Antibody Fv design against a Pseudomonadota NIPSNAP domain-containing protein

The target is a NIPSNAP domain-containing protein from Pseudomonadota: MTRLVEIRTYRLKPGVAEAFHHAVHTVAVPMLKSRNMDVVAYGHSDHEEATYYLIRSYASRAALEAEQDAFYGSSEWKNGPRAELVDRIETYMNTLIWLSEDAIISMRELNKA

The starting Fv, with its heavy chain (HC) and light chain (LC) each numbered sequentially: VH: EVQLVESGGVLVKPGGSLKLSCAASGFRMSGSPMSWVRQTPEKRLEWVATIGHLGILKYYTDDVKGRFTVSRDNARNNLFLQMSHLRSEDTGIYYCSRIDFFGALDFWGRGTTLTVSS VL: DIQMTQSPTSLSVSVGETVTITCRISENVYNDLAWYQQKEGKSPQLLVYAASKLADGVPSRFSGSGSGTQYSLKINSLQSEDFGNYYCQHLDYGMLTFGGGTKVEIK

Predicted starting complex, target first:
Amino acid sequence: MTRLVEIRTYRLKPGVAEAFHHAVHTVAVPMLKSRNMDVVAYGHSDHEEATYYLIRSYASRAALEAEQDAFYGSSEWKNGPRAELVDRIETYMNTLIWLSEDAIISMRELNKA
Amino acid sequence: EVQLVESGGVLVKPGGSLKLSCAASGFRMSGSPMSWVRQTPEKRLEWVATIGHLGILKYYTDDVKGRFTVSRDNARNNLFLQMSHLRSEDTGIYYCSRIDFFGALDFWGRGTTLTVSS
Amino acid sequence: DIQMTQSPTSLSVSVGETVTITCRISENVYNDLAWYQQKEGKSPQLLVYAASKLADGVPSRFSGSGSGTQYSLKINSLQSEDFGNYYCQHLDYGMLTFGGGTKVEIK
Repeated sequence: MTRLVEIRTYRLKPGVAEAFHHAVHTVAVPMLKSRNMDVVAYGHSDHEEATYYLIRSYASRAALEAEQDAFYGSSEWKNGPRAELVDRIETYMNTLIWLSEDAIISMRELNKA
Repeated sequence: EVQLVESGGVLVKPGGSLKLSCAASGFRMSGSPMSWVRQTPEKRLEWVATIGHLGILKYYTDDVKGRFTVSRDNARNNLFLQMSHLRSEDTGIYYCSRIDFFGALDFWGRGTTLTVSS
Repeated sequence: DIQMTQSPTSLSVSVGETVTITCRISENVYNDLAWYQQKEGKSPQLLVYAASKLADGVPSRFSGSGSGTQYSLKINSLQSEDFGNYYCQHLDYGMLTFGGGTKVEIK
């Protein structure tokens, strides 16, 4: 069984990586999860430059587009963390790949406490 | 440099069909929702269609539903508007635009003119 | 359906005057409101997004304000290059709505 995995990489503005992570970890990720979106892993990337990753999984391309449209169009996102997060982003890139559920389970270990 | 260039606008008789194109450069179109907006001869801006970044979700203003189809080719950085059953009220300048994270149209093309007349 | 009422429809003003354009919306849009400028013969250009944030390269004499159902675009000390048409806009999911436009012209 495979799922569509979005690997989003952000390049952040200088000096904001800790604040960006704090808002992602304490506000954005809980909000995504409350909408039943599958947040696989997230965090600082292993780069000297301020870089950050967010990995999410979806059942299909249609599910990805519908779930993201619903979340990013919501009042909760728009009135909550949007400005704080988006204002800290310089640029971003998305990579879409199909992975097995076992591969995704292994990826979740990146954030295990 | 971000650029959007529309093409395909011509004089067409009522009931006719036409396909507009928008070529994007300076950014990866696959990262952004895109829209078509037309400007009437009276200078009003009217939204026509929006397409999600993967080309699956499509939104249309009511008076074009069933007549217009928006599509995109992300590999070639192109956006399209297929139009049929054209009416005189479809006359205007057609712009393609990029939607940013705040729902604003941060880049507009130069426009292509469609005239629907007998 | 969201209704957007932009006023005034037109203004005749002199260089150096201050201009205020208002956009009233039928429901609370929580600062998701953009303003565009269109000069004669050109495409529209983004001036303001998120109600009050200036787009890159926009002179500081432009400012956006408001909340809830009423928003304004202000041009302090209007310059000759500022004449043209101005529009407000809101996006609700994938559906865009524009104000009717305001023509700002030389007195």

All structures here are modeled, so every effect on binding is a prediction rather than a measurement.

The first trial combines HC Phe101 to Leu with LC Asp32 to Arg. Predicted binding is greatly reduced, and no reliable pose emerges. In the starting design, Phe101 in CDR-H3 rests against target Val86 and Tyr92, while Asp32 in CDR-L1 forms salt bridges with target Lys78 and Arg82. An arginine would probably repel those positive side chains, though the trial does not separate the two mutations.

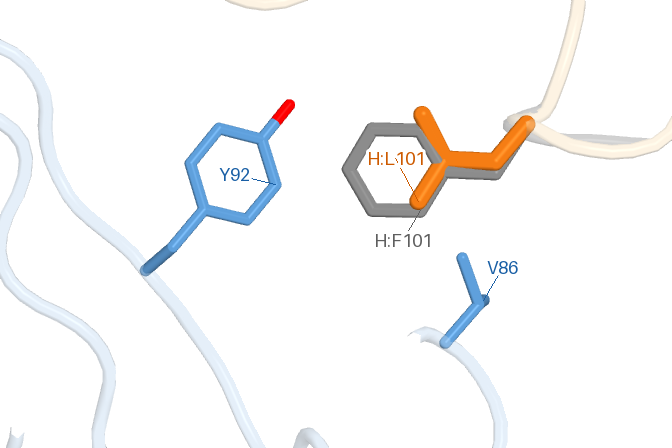
HC Phe101 to Leu near target Val86 and Tyr92, overlaid on the earlier pose, with the old side chain gray, the new one orange and target residues blue. Throughout, dashed lines are the polar contacts of just the one model drawn; the description keeps to bonds found in a majority of the models.

Mutating HC Arg28 to Trp improves predicted binding. The arginine in CDR-H1 only grazes target Met93, whereas tryptophan lies against both Met93 and Asn94. Its broad ring likely covers this strand better, outweighing the loss of a backbone hydrogen bond from HC His53 to target Glu65. This variant becomes the running best.

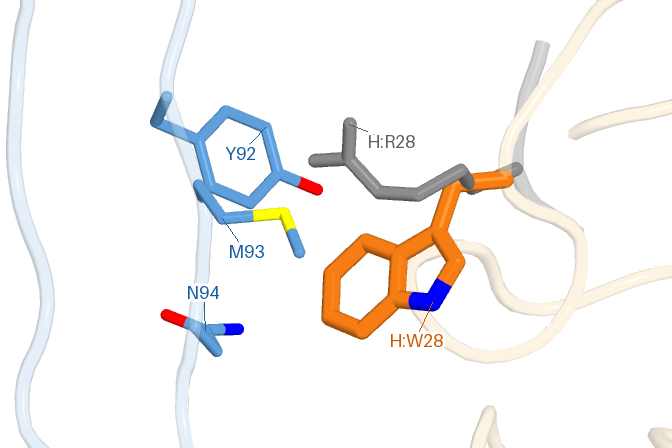
HC Arg28 to Trp beside target Tyr92, Met93 and Asn94.

HC Phe101 to Gly is computed to be strongly unfavorable. The model finds no dependable placement for the Fv. Glycine has no side chain to cover target Val86 and Tyr92, and it may also loosen CDR-H3.

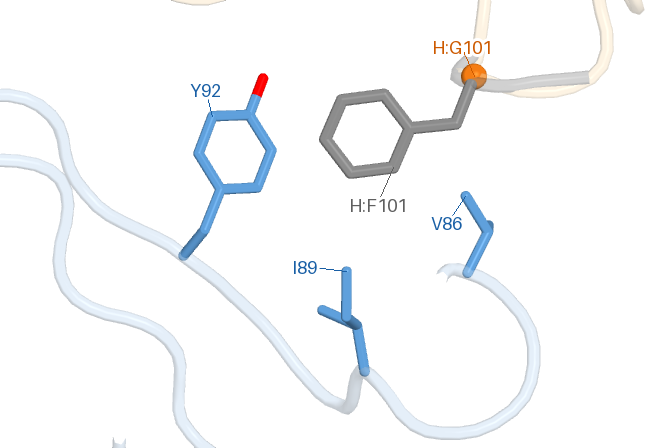
HC Phe101 to Gly, overlaid on the earlier pose, with target Val86, Ile89 and Tyr92.

Together, LC Asp92 to Ser and LC Tyr93 to Lys are predicted to be very harmful. The pose becomes uncertain. In the running best, Asp92 makes no lasting contact, but its CDR-L3 neighbor Tyr93 lies along target Asp69, Ala70 and Gly73. Losing that ring plausibly accounts for part of the damage.

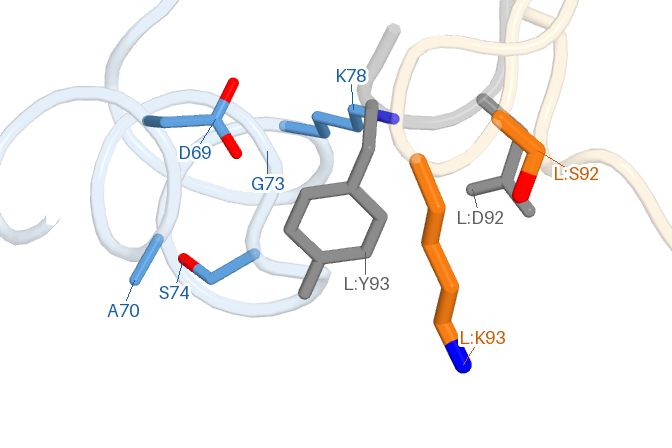
LC Asp92 to Ser and Tyr93 to Lys, with target Asp69, Ala70, Gly73, Ser74 and Lys78.

With LC Leu96 to Ile, predicted binding is essentially unchanged. Neither side chain at this CDR-L3 position makes steady contact with the target, which fits the neutral result. The running best keeps leucine.

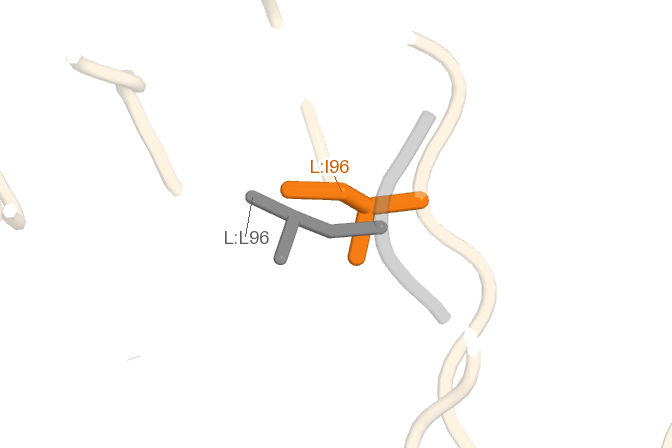
LC Leu96 to Ile, with no target residue near enough to draw.

On its own, LC Tyr93 to Lys reduces predicted binding. The contacts with target Asp69, Ala70 and Gly73 disappear, and lysine forms no stable salt bridge with Asp69. The small residues on this helix face seem to suit a flat ring better than a flexible charged chain. The drop is smaller than when LC Asp92 also changes to Ser, a difference the contacts do not explain.

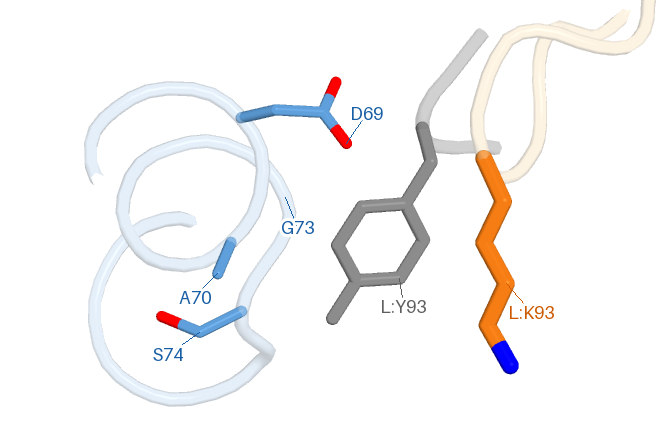
LC Tyr93 to Lys opposite target Asp69, Ala70, Gly73 and Ser74.

HC Tyr59 to Leu sharply reduces predicted binding. Tyr59 in CDR-H2 hydrogen bonds to target Asp69, and the variant has no trustworthy pose. Leucine is shorter and has no hydroxyl to offer the carboxylate, which probably explains the loss.

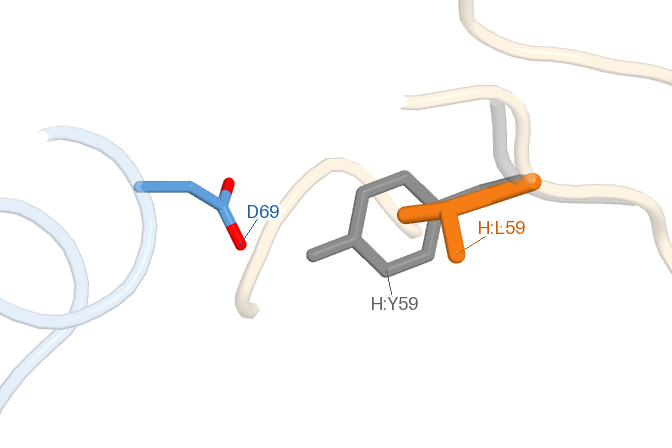
HC Tyr59 to Leu near target Asp69, overlaid on the earlier pose.

The pairing of HC Gly31 to Gln with HC Phe102 to Trp is computed to be favorable. Gln31 in CDR-H1 keeps the backbone hydrogen bond to target Tyr92 and adds hydrogen bonds to the backbone and side chain of Asn94, while HC Trp28 gives up its contact with Asn94. Trp102 in CDR-H3 covers target Arg82, Ala83 and Val86 as phenylalanine does, and also reaches Asp87. Either the new amide or the larger ring could supply the gain, and both enter the running best.

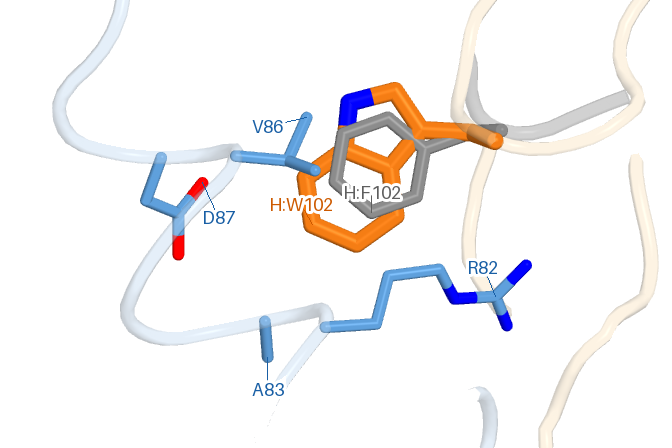
HC Phe102 to Trp against target Arg82, Ala83, Val86 and Asp87.

Predicted binding is much reduced by HC Gly55 to His with LC Asp32 to Leu. No convincing complex forms. The backbone of Gly55 normally hydrogen bonds to target Glu65, and a side chain could distort this part of CDR-H2. Leucine, meanwhile, cannot replace the salt bridges to target Lys78 and Arg82. Either mutation may be responsible.

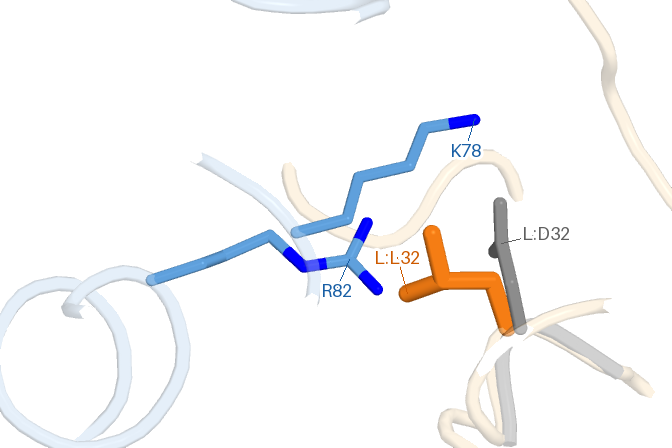
LC Asp32 to Leu near target Lys78 and Arg82, overlaid on the earlier pose.

HC Gly52 to Ala with HC Phe101 to Leu is predicted to be helpful. Glycine in CDR-H2 only brushes target Glu65, while alanine's methyl group settles against it. Leu101 retains the contacts with target Val86 and Tyr92, and HC Gln31 gains one with Met93. The credit cannot be divided, and both mutations join the running best. Since leucine is accommodated here, LC Asp32 to Arg looks the likelier cause of the first trial's loss.

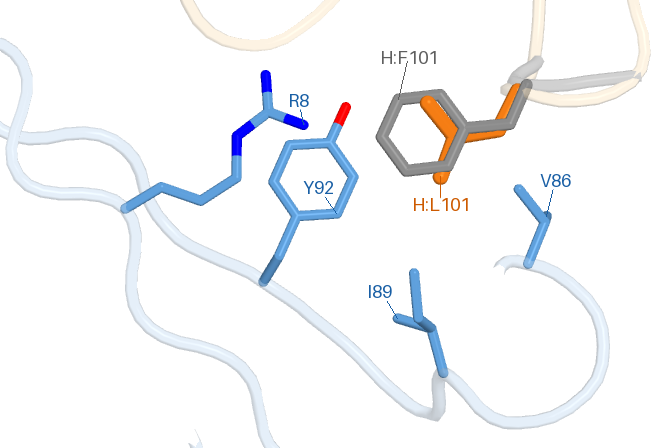
HC Phe101 to Leu among target Arg8, Val86, Ile89 and Tyr92.

Changing HC Leu54 to Phe and HC Leu101 to Arg is computed to be unfavorable. Phe54 in CDR-H2 keeps leucine's contacts with target Arg61, Glu65 and Leu96 and adds Leu64. Arg101 stays on target Val86 but leaves Tyr92 for Ile89, hydrogen bonding to its backbone. HC Gln31 loses its hold on target Tyr92, Met93 and the Asn94 backbone. The new contacts apparently do not make up for the weaker grip on this strand, though neither mutation is tested alone.

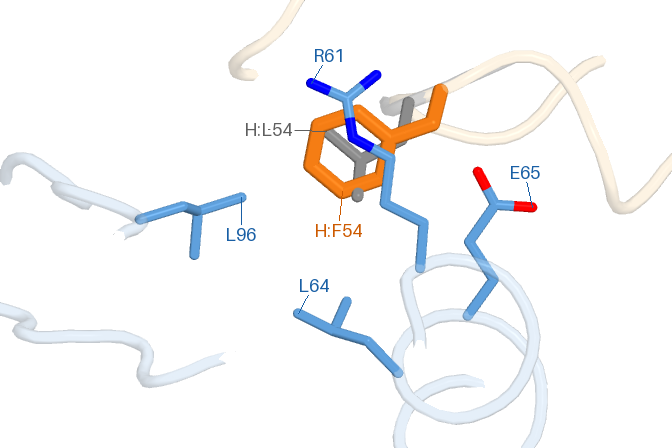
HC Leu54 to Phe with target Arg61, Leu64, Glu65 and Leu96.

HC Trp102 to Tyr is predicted to be harmless, with no clear gain. Tyrosine still covers target Arg82, Ala83 and Val86. It trades tryptophan's packing against Asp87 and backbone hydrogen bond to Arg82 for a hydrogen bond to Asp87, seemingly an even exchange. Trp102 stays in the running best.

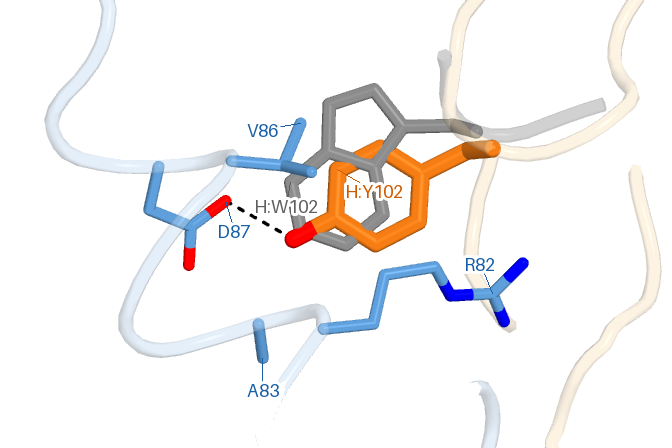
HC Trp102 to Tyr against target Arg82, Ala83, Val86 and Asp87.

When HC Leu57 to Asn accompanies LC Leu91 to Tyr, predicted binding is heavily reduced. Asn57 in CDR-H2 keeps the backbone hydrogen bond to target Glu65 and gains a hydrogen bond to Asp69, but loses leucine's packing on both. HC Tyr59 also stops packing against Asp69. In CDR-L3, Tyr91 loses the backbone hydrogen bond to target Lys78 and hardly reaches it. The added polar contact appears to be a poor return for these combined losses.

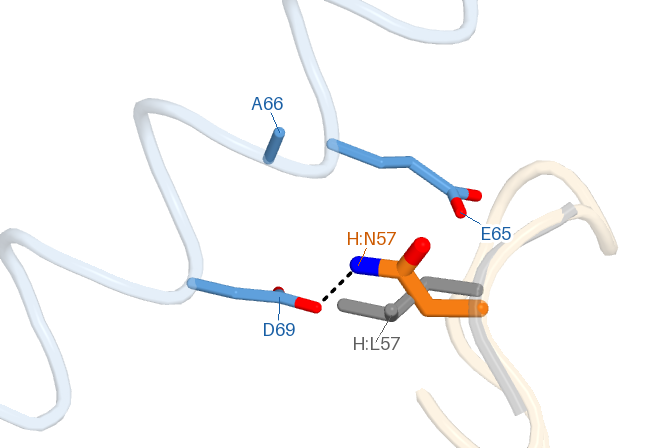
HC Leu57 to Asn beside target Glu65, Ala66 and Asp69.

Reverting HC Leu101 to Phe while mutating LC Asp32 to Arg is computed to be highly unfavorable. The Fv has no well-defined pose. Phenylalanine sits against target Val86 and Tyr92 in earlier running bests, so suspicion falls on the charge reversal facing target Lys78 and Arg82, which now accompanies a large loss with either residue at HC 101.

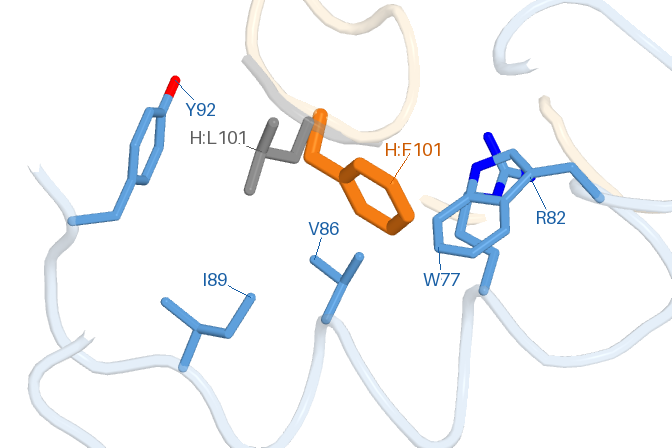
HC Leu101 to Phe, overlaid on the earlier pose, with target Trp77, Arg82, Val86, Ile89 and Tyr92.

HC Ala52 to Tyr plus LC Gly94 to Asn greatly reduces predicted binding. Tyr52 keeps the contact with target Glu65 and extends to Asp69, hydrogen bonding to it, while Asn94 in CDR-L3 loses glycine's faint contact with Asp69. LC Asp92 gains a salt bridge to target Lys78. However, HC Gln31 loses a hydrogen bond to target Asn94, LC Leu91 loses its bond to Lys78, and LC Tyr93 leaves Asp69. Such scattered changes suggest that one or both larger side chains shift the Fv.

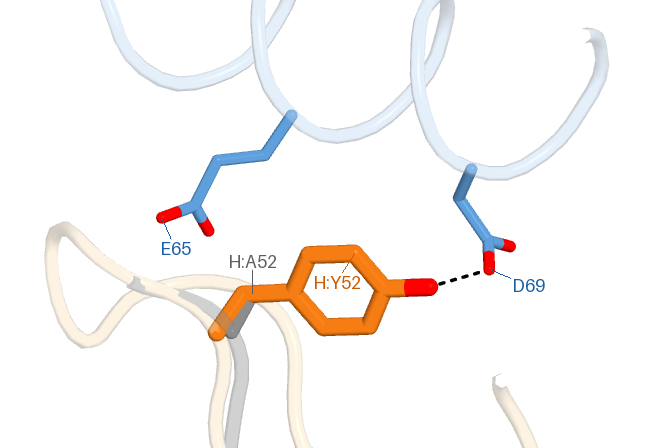
HC Ala52 to Tyr beside target Glu65 and Asp69.

HC Leu54 to Ala combined with HC Leu101 to Ile is predicted to be severely harmful. Ala54 keeps its contact with target Arg61 and its backbone hydrogen bond to Glu65, but no longer packs against Glu65 or Leu96. Ile101 touches target Val86 and Tyr92 as leucine does. Hydrogen bonds also break from HC Gln31 to target Tyr92 and Asn94, and from LC Leu91 to Lys78. Lost bulk at HC 54 is a plausible cause, although isoleucine's different branching may contribute.

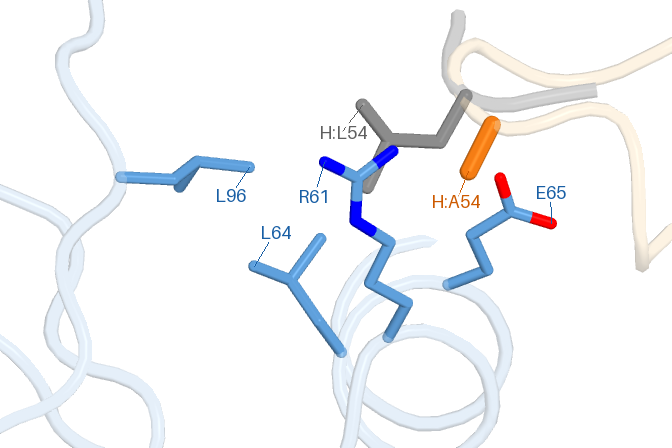
HC Leu54 to Ala with target Arg61, Leu64, Glu65 and Leu96.

The best design overall comes from the tenth trial and carries Trp28, Gln31, Ala52, Leu101 and Trp102 in HC, with LC unchanged. Its modeled interface is confident, and predicted binding is greatly improved over the start.

Its sequence is: VH: EVQLVESGGVLVKPGGSLKLSCAASGFWMSQSPMSWVRQTPEKRLEWVATIAHLGILKYYTDDVKGRFTVSRDNARNNLFLQMSHLRSEDTGIYYCSRIDLWGALDFWGRGTTLTVSS VL: DIQMTQSPTSLSVSVGETVTITCRISENVYNDLAWYQQKEGKSPQLLVYAASKLADGVPSRFSGSGSGTQYSLKINSLQSEDFGNYYCQHLDYGMLTFGGGTKVEIK

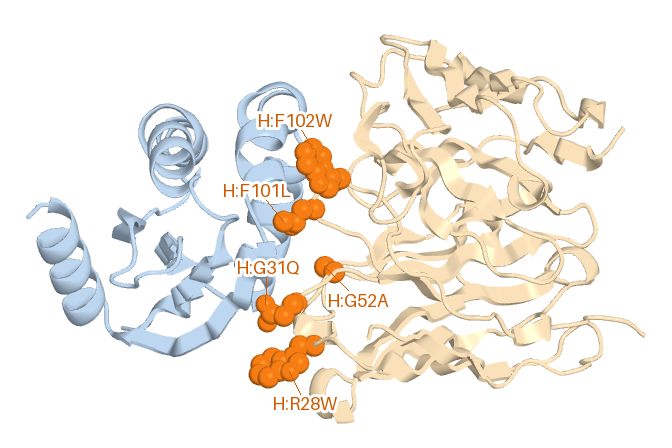
The final complex, with the target pale blue, the binder pale orange and side chains that differ from the start as orange spheres.

On the target strand from Tyr92 to Asn94, the predictions favor a broad ring at HC 28 and a hydrogen-bonding glutamine at HC 31. Target Val86 and Tyr92 suit a hydrophobic leucine or phenylalanine at HC 101, and the helix from Arg82 to Asp87 suits an aromatic at HC 102, with tryptophan and tyrosine about equal. Around target Glu65, they favor preserving the CDR-H2 backbone hydrogen bonds, with small residues at HC 52 and 55 and leucines at HC 54 and 57. The helix face around target Asp69 is best served by tyrosines at HC 59 and LC 93, and target Lys78 and Arg82 by an acidic LC 32.

The clearest mutations to avoid are glycine at HC 101, leucine at HC 59 and lysine at LC 93, each computed to be unfavorable alone. Evidence from paired mutations also argues against removing or reversing the charge at LC 32, shrinking HC 54, putting arginine at HC 101, or placing bulky residues at HC 52, HC 55, LC 91 and LC 94.